A tyrosine on a β-strand stood out in the binding site on catechol 2,3-dioxygenase from Hyphomicrobiales, its ring surrounded by heavy-chain side chains of an antibody Fv. All structures and binding effects described here came from computation rather than measurement.

Target sequence: MSAVRYFVRDVQEAIAFYTDVLEFELIAQYGPAMAIVRRGSLTLWLAGPRSSAAQPTAEGETPSAGGWNRIVLITDDLTSRQAGIEAAGCTIRVPLRTGPGGSQLVILDPSGNSIELFEEG

Starting Fv: VH: QVQLVQSGAEVKKPGSSVKVSCKASGYTFSSLEVSWVRQAPGQGLEYLGIIMDLIGETNYNEKFKGRVTITADKSTSTAYMELSSLRSEDTAVYYCARQVIDRSPRRAISWVWGQGTMVTVSS VL: DVVMTQSPLSLPVTLGQPASISCRSSQSLVDSSGTDFLYWFQQRPGQSPRRLIYEGFNRASGVPDRFSGSGSGTDFTLKISRVEAEDVGVYYCMQAFFLPLTFGQGTKLEIK

In silico complex, binder last:
């Protein structure tokens, strides 16, 4: 079993986003430091500022959100989902686009982590 | 509903070890996140430690570090707490406890406790 | 370790009257989102503890509405609006903000 770690600015805010907007299930929470959410076989570790993983490296680099690596959620009826995502106030990083393999929409969580919604063609 | 069922009472001699089991039921196959707490007769609750199976970590109360070992067996949904070098002051009821998601609100964490296991240490 | 201090430790109450239990934490238990990692448990005589209040003020499923939690940060209160015979037992607060988890000393509620 594998997991993806996302750095978040606030663990409770992230739990609300992933469970309410993206239909993840809360599996465990370790105070304000970290939470574990799951959707299907995808396990996501939401690492807050107090977590050990979020501390600066020996070289002084602080781990953060904002990169382009992302989880991909296979989605039925992406057009319908986009309307709900926009109504929830989510930031869209890459607008809906359609290609031979399907349709893609890239959004941001509240901390700036990328999430791709993908509908197969 | 999540239920935690613990192994039966034990009588032990000083210097020996005890291993208490805690079987979880009422949820799908997933990780086993279990805390252990004890209560000496007529006294309050005292935390021993937790296994955070999803992230492969344990945390022990420093008071018991070196004497307590907490493990989990996912195939049987059973957690274990082993306490070594037993003393008479280790006589207590030992509880396992687990986080559960309260359905309302959906995100809330609450706790379910096992029935307790009496461990008596007598010379 | 975070010290949790309950008062009173013994609480005799007349049936039908209110009861109030205080819990104070040596460190703040509220995070940046305003969530308090403070929990209340009820332990009836001869039984294991059972969940009562989570995250400062939320009643656990199946808990009667005469129980309420309030407070934030370092000071918390559990109230029972009208004590019933089944409420006899020991009440504990617990913090889950820091490891190790720590409990208050317990408050024994009795019917006088």
């Amino acid at each position: 079993m594998s997991a993806v770690r996302y750095f978040v600015r606030d663990v409770q805010e992230a739990i609300a986003f992933y469970t309410d907007v993206l239909e993840f299930e809360l599996i465990a929470q370790y105070g304000p430091a970290m939470a574990i959410v799951r959707r299907g076989s995808l396990t996501l570790w939401l690492a807050g500022p107090r977590s050990s993983a979020a501390q600066p490296t020996a070289e002084g680099e602080t781990p953060s959100a904002g990169g382009w690596n992302r989880i991909v959620l296979i989605t039925d009826d992406l057009t319908s989902r986009q309307a709900g995502i926009e109504a929830a106030g989510c930031t869209i990083r890459v607008p809906l686009r359609t290609g031979p393999g399907g349709s893609q929409l890239v959004i941001l969580d509240p901390s700036g982590n990328s999430i791709e919604l993908f509908e197969e063609g | 509903q999540v239920q935690l069922v613990q192994s039966g009472a034990e009588v032990k001699k000083p210097g020996s070890s005890v291993k208490v089991s805690c079987k979880a039921s009422g949820y799908t196959f997933s990780s086993l996140e279990v805390s252990w707490v004890r209560q000496a007769p007529g006294q309050g609750l005292e935390y021993l430690g937790i296994i955070m199976d999803l992230i492969g970590e344990t945390n022990y109360n420093e008071k018991f570090k070196g004497r307590v070992t907490i493990t989990a067996d996912k195939s049987t949904s059973t957690a274990y707490m082993e306490l070594s070098s037993l003393r008479s002051e280790d006589t207590a009821v030992y509880y396992c406890a687990r986080q559960v998601i309260d359905r309302s609100p959906r995100r809330a964490i609450s706790w379910v406790w096992g029935q307790g296991t009496m461990v008596t240490v007598s010379s | 370790d975070v010290v949790m201090t309950q008062s009173p430790l013994s609480l005799p109450v007349t049936l039908g009257q209110p009861a109030s239990i205080s819990c104070r934490s040596s460190q703040s238990l509220v995070d940046s989102s305003g969530t308090d990692f403070l929990y209340w448990f009820q332990q009836r005589p001869g039984q294991s503890p059972r969940r009562l209040i989570y995250e400062g003020f939320n009643r656990a499923s199946g808990v009667p509405d005469r129980f309420s939690g309030s407070g934030s940060g370092t000071d918390f209160t559990l109230k029972i609006s009208r004590v019933e015979a089944e409420d006899v037992g020991v009440y504990y607060c617990m913090q889950a903000f820091f490891l190790p988890l720590t409990f208050g000393q317990g408050t024994k509620l009795e019917i006088k």

The prefixes H: and L: mark the binder's heavy and light chains, and unprefixed residues belong to the target. Numbering is sequential along each chain.

At the start, H:E33, H:M52 and H:I55 gathered around that tyrosine, Y30. CDR-H3 reached strand residues L26 and Q29 and helix residue D20. The light chain covered helix residue Q12 and loop residues D10, G31, P32 and R50.

## Mutant 1: H:I101→N

The H:I101→N swap in CDR-H3 compromised predicted affinity. Isoleucine had rested against L26, whereas the asparagine mutant could not be placed reliably on the target. A polar amide was probably a poor partner for that hydrophobic side chain, and the starting design was retained.

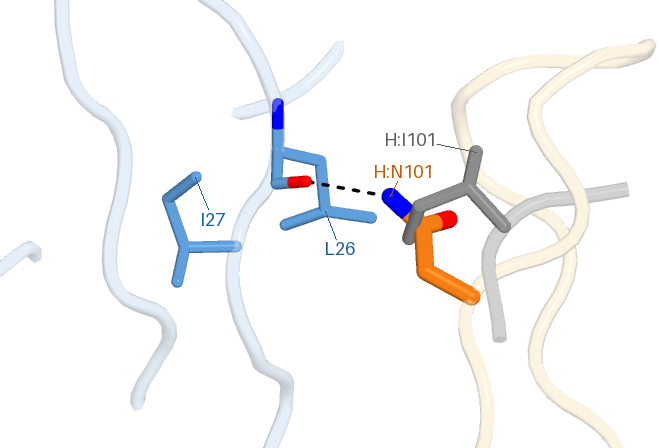
H:I101→N near L26 and I27, with the old side chain gray, the new one orange and target residues blue. Only one of the repeated predictions is pictured each time, with dashes for its possible hydrogen bonds; some don't hold up in repeat predictions, and the text doesn't count them.

## Mutant 2: H:E33→D

Versus the starting design, the CDR-H1 mutant H:E33→D was predicted to be the stronger binder. Both acids hydrogen-bonded to Y30 and lay against it, so the contacts did not explain the gain. The shorter aspartate may have held the same bond with less flexibility to lose. The swap was carried forward.

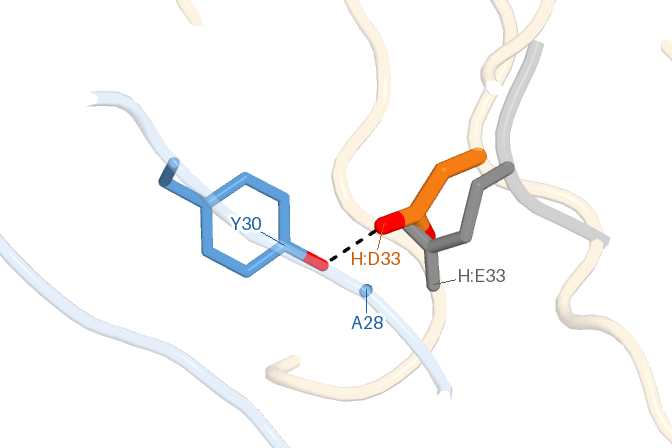
H:E33→D beside target residues A28 and Y30.

## Mutant 3: L:T35→S

For modelled binding, L:T35→S in CDR-L1 was inconsequential. Serine preserved both the hydrogen bond and the close contact with Q12, suggesting that threonine's methyl group added little. The best design so far kept L:T35.

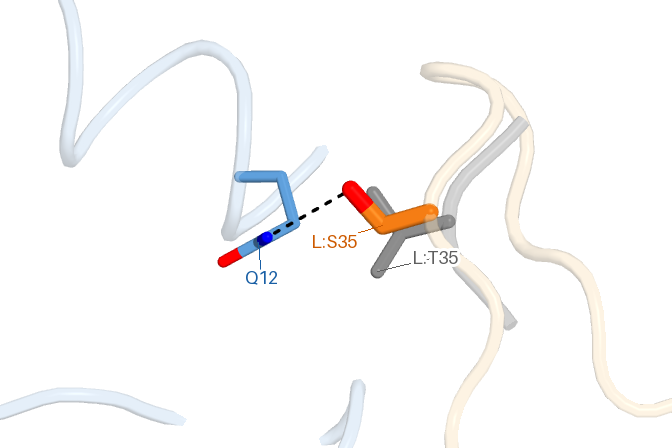
L:T35→S next to the target's Q12.

## Mutant 4: H:R107→N

H:R107→N in CDR-H3 amounted to an upgrade in predicted binding. Arginine had formed a salt bridge with D20 and a hydrogen bond with T19. Asparagine gave up the bridge, kept the bond and settled against L26, while H:I101 gained contact with I27. A compact polar residue apparently fitted better between helix and strand, and the swap was kept.

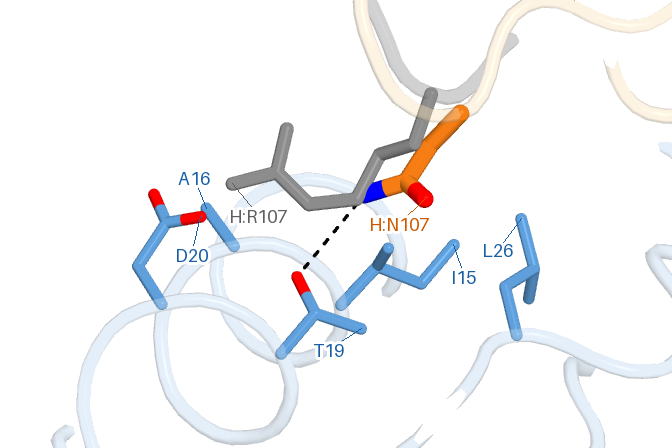
H:R107→N among target residues I15, A16, T19, D20 and L26.

## Mutant 5: L:F37→L and L:F97→I

Together, L:F37→L and L:F97→I made a far looser predicted binder than the best design so far. L:F37 in CDR-L1 had covered G31 and P32, and L:F97 in CDR-L3 had lain against P32 and R50. With both replaced, no dependable binding arrangement emerged. Flat rings may have suited this glycine-proline loop better than branched chains, though neither swap could be blamed alone. Both were dropped.

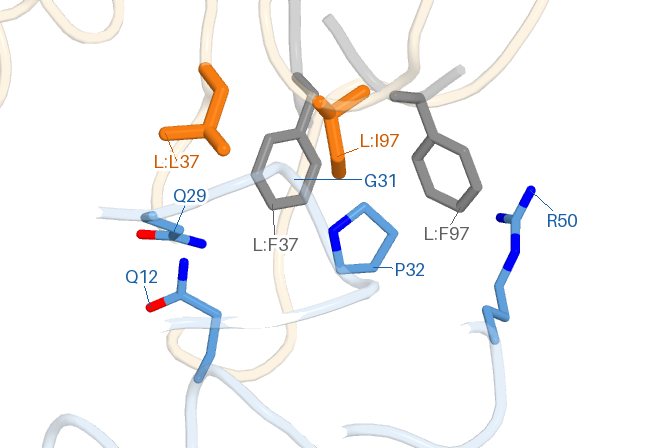
L:F37→L and L:F97→I with target residues Q12, Q29, G31, P32 and R50.

## Mutant 6: L:F37→M

In silico, L:F37→M lowered affinity sharply. Methionine only grazed Q29 and did not reproduce the ring's contacts with G31 and P32. Nearby, L:T35 lost its hold on Q12. Hydrophobicity alone seemed insufficient here, and phenylalanine stayed.

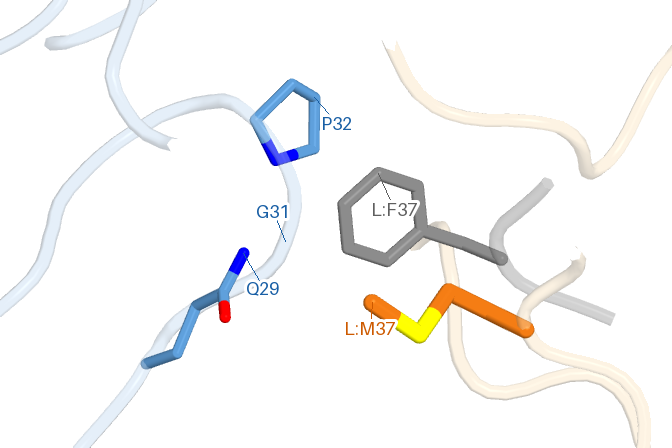
L:F37→M facing target residues Q29, G31 and P32.

## Mutant 7: H:R106→L and L:F37→R

Combining H:R106→L with L:F37→R compromised computed affinity. In CDR-H3, leucine reduced a salt bridge with D20 to a marginal contact. The new light-chain arginine hydrogen-bonded to Q12 instead of covering G31 and P32, and L:T35 disengaged from Q12. Losing either the charge pair or the ring could have mattered, and neither swap was kept.

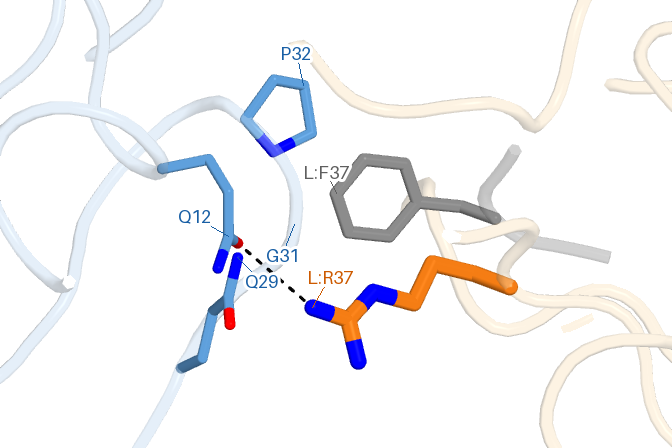
L:F37→R with target residues Q12, Q29, G31 and P32.

## Mutant 8: L:F98→W

Versus the best design so far, the CDR-L3 mutant L:F98→W was predicted to be the weaker binder. Either ring merely brushed R50, so the extra bulk bought no new local contact. Elsewhere, H:N107 lost its hydrogen bond to T19, while H:I55 reached I36 and H:R103 bonded to the L26 backbone. These mixed changes gave no clear cause, and the swap was discarded.

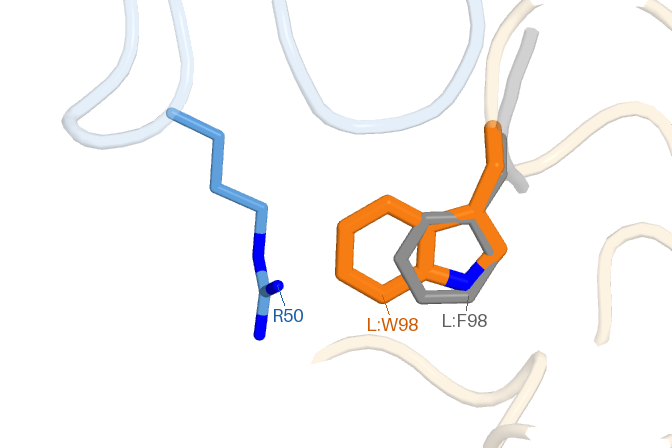
L:F98→W near the target's R50.

## Mutant 9: H:L54→I and L:F37→Q

For predicted binding, pairing H:L54→I with L:F37→Q was harmful. In CDR-H2, isoleucine maintained leucine's contact with I36 and added I27. Glutamine, however, found no lasting partner in place of G31 and P32, and L:T35 again let go of Q12. The contacts pointed toward the light-chain swap, although this pair alone could not establish that. Neither was carried forward.

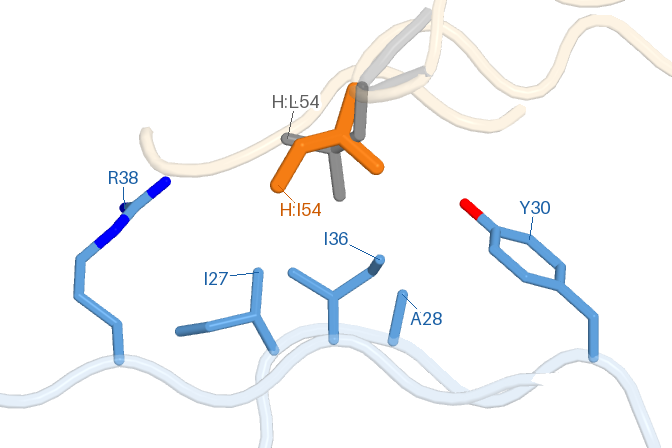
H:L54→I among target residues I27, A28, Y30, I36 and R38.

## Mutant 10: H:M52→V

H:M52→V in CDR-H2 was a large downgrade to modelled binding. Methionine had pressed against Y30, and the valine mutant had no convincing placement on the target. A short, β-branched side chain probably could not reach the ring as the long, flexible methionine did. H:M52 remained.

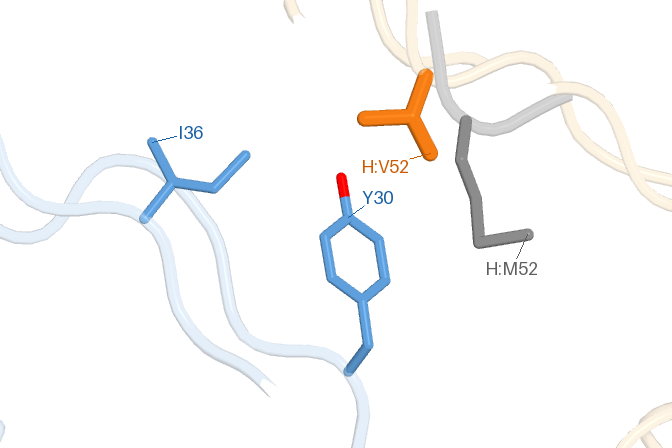
H:M52→V beside target residues Y30 and I36.

## Mutant 11: L:F37→Q

On its own, L:F37→Q made a much looser predicted binder than the best design so far. Glutamine again held nothing consistently, and L:T35 lost Q12. New contacts, including L:F97 with G31 and L:D31 with Q12, did not compensate, and the swap was rejected. The drop was larger than in mutant 9, hinting that H:L54→I had softened the loss there, though it was never tried alone.

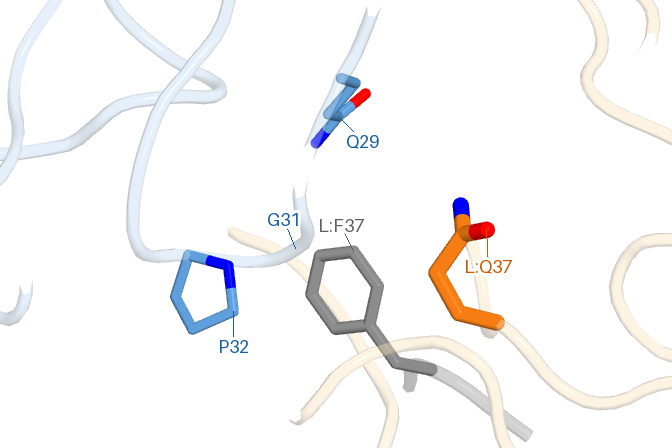
L:F37→Q opposite target residues Q29, G31 and P32.

## Mutant 12: H:D53→T and H:Q99→N

In silico, H:D53→T with H:Q99→N lowered affinity greatly. H:Q99 in CDR-H3 had hydrogen-bonded to the backbone of Q29, while H:D53 in CDR-H2 had no persistent target partner. The mutant's position on the target was uncertain. The shorter amide may have fallen short of the strand, but an effect of threonine on CDR-H2 shape could not be excluded. Both swaps were dropped.

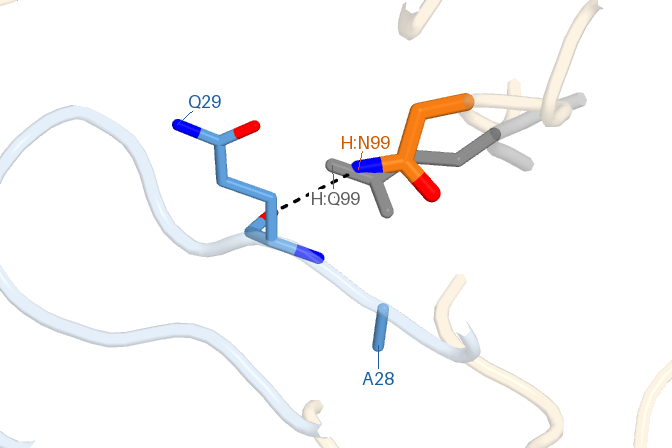
H:Q99→N alongside target residues A28 and Q29.

## Mutant 13: H:R106→K and L:A96→Y

The combination of H:R106→K and L:A96→Y boosted predicted affinity. Lysine preserved the salt bridge with D20, leaned on T19 and hydrogen-bonded to its backbone. In CDR-L3, alanine had scarcely reached G31 and P32, whereas tyrosine lay against Y30 and G31, plausibly filling spare room.

L:F37 also gained contact with Q12. In exchange, H:I101 left I27, H:I109 eased away from Q29, and L:T35 lost its hydrogen bond to Q12. The credit could not be divided between the swaps, and both were carried forward.

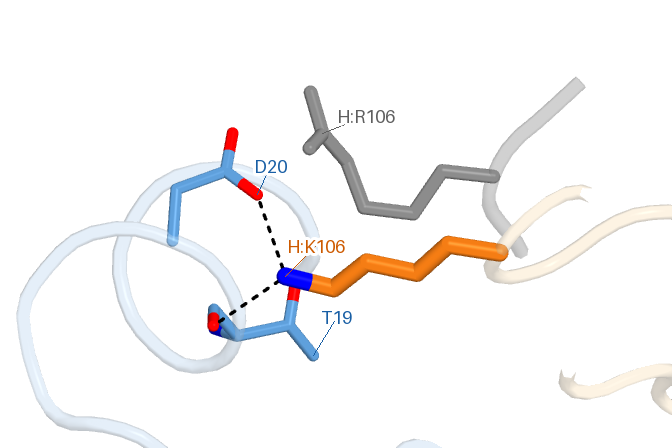
H:R106→K beside target residues T19 and D20.

## Mutant 14: H:S31→N

Versus the best design so far, the CDR-H1 mutant H:S31→N was predicted to bind about equally well. Serine had made no regular contact, and asparagine only skimmed I27, as might be expected at the rim of the interface. Serine was retained.

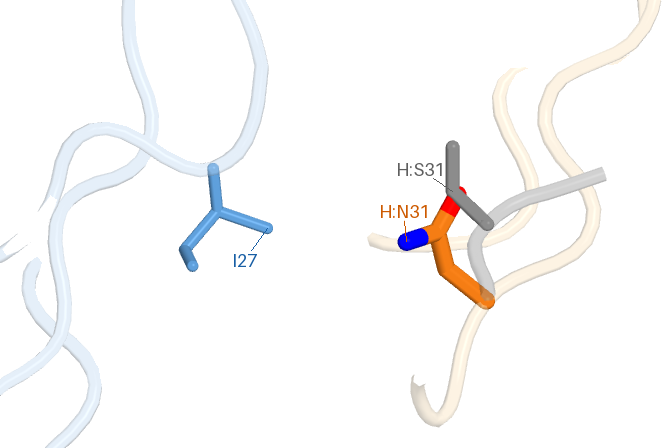
H:S31→N near the target's I27.

## Mutant 15: L:T35→V

For computed binding, L:T35→V made little difference. Threonine by now touched Q12 without a hydrogen bond, and the similarly shaped valine did the same. Neighbouring L:S33 added contacts with D10 and Q12, without evident benefit. The hydroxyl appeared dispensable in this background, but the swap was not adopted.

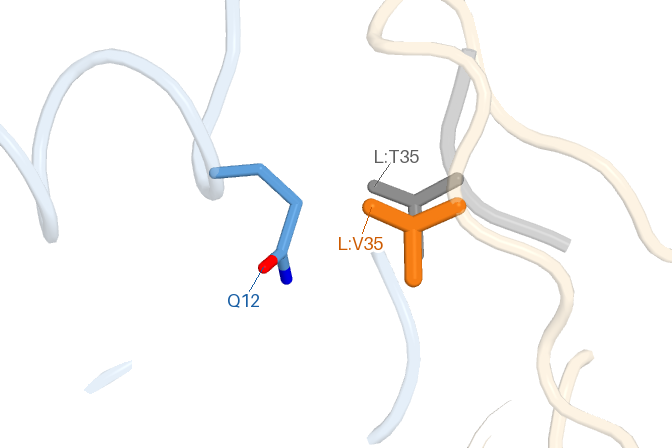
L:T35→V next to the target's Q12.

## Mutant 16: H:S30→N and H:I109→L

H:S30→N with H:I109→L counted as a neutral change to predicted binding. Neither serine nor asparagine engaged the target steadily from CDR-H1, and in CDR-H3 leucine touched Q29 as lightly as isoleucine had. Neither swap was kept.

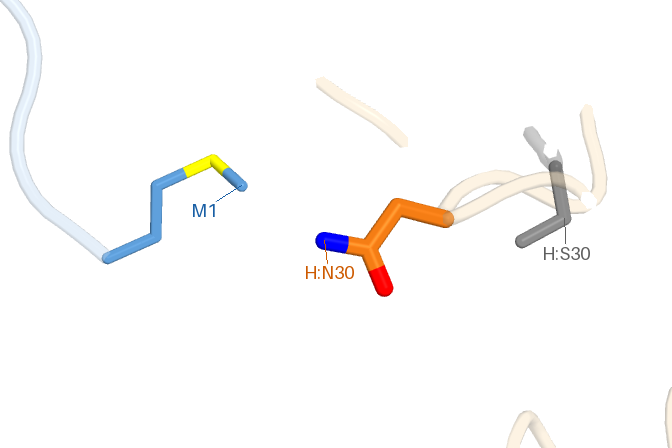
H:S30→N shown with the target's M1.

## The best design and what the predictions favored

Mutant 13 was the best overall, carrying H:E33→D, H:R107→N, H:R106→K and L:A96→Y. It was predicted to bind far better than the start, and its interface was modelled with confidence.

Final Fv: VH: QVQLVQSGAEVKKPGSSVKVSCKASGYTFSSLDVSWVRQAPGQGLEYLGIIMDLIGETNYNEKFKGRVTITADKSTSTAYMELSSLRSEDTAVYYCARQVIDRSPKNAISWVWGQGTMVTVSS VL: DVVMTQSPLSLPVTLGQPASISCRSSQSLVDSSGTDFLYWFQQRPGQSPRRLIYEGFNRASGVPDRFSGSGSGTDFTLKISRVEAEDVGVYYCMQYFFLPLTFGQGTKLEIK

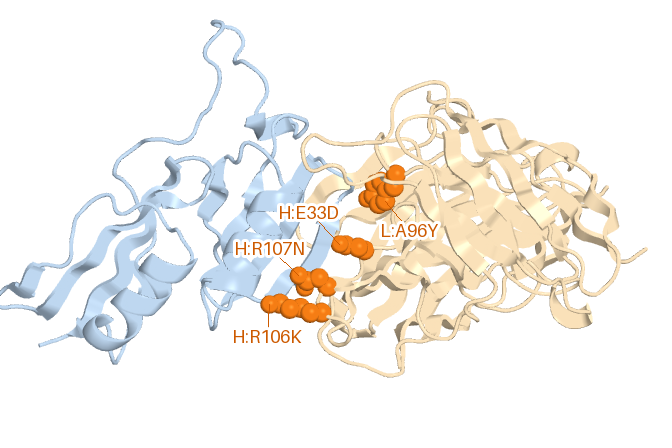
The whole final complex, with the target pale blue, the binder pale orange and side chains that differ from the start as orange spheres.

The predictions favored enclosing Y30 with a short hydrogen-bonding acid at H:D33, a long hydrophobic chain at H:M52 and further packing from H:I55 and L:Y96. Along the strand, they favored hydrophobic H:I101 against L26 and the amide of H:Q99 on the Q29 backbone. At the helix, compact polar H:N107 met T19 while positively charged H:K106 paired with D20, although that lysine's benefit was seen only together with L:Y96. The G31-P32 loop was best served by aromatic rings, most clearly L:F37, with L:F97 alongside.

The changes to avoid, by these predictions, were replacing the L:F37 ring with a nonaromatic side chain, shortening H:M52, making H:I101 polar and enlarging L:F98. Shortening H:Q99 and removing the charge facing D20 were also suspect, though each was tried only in a pair. Conservative swaps at L:T35, H:S30, H:S31 and H:I109 were tolerated but offered no predicted gain.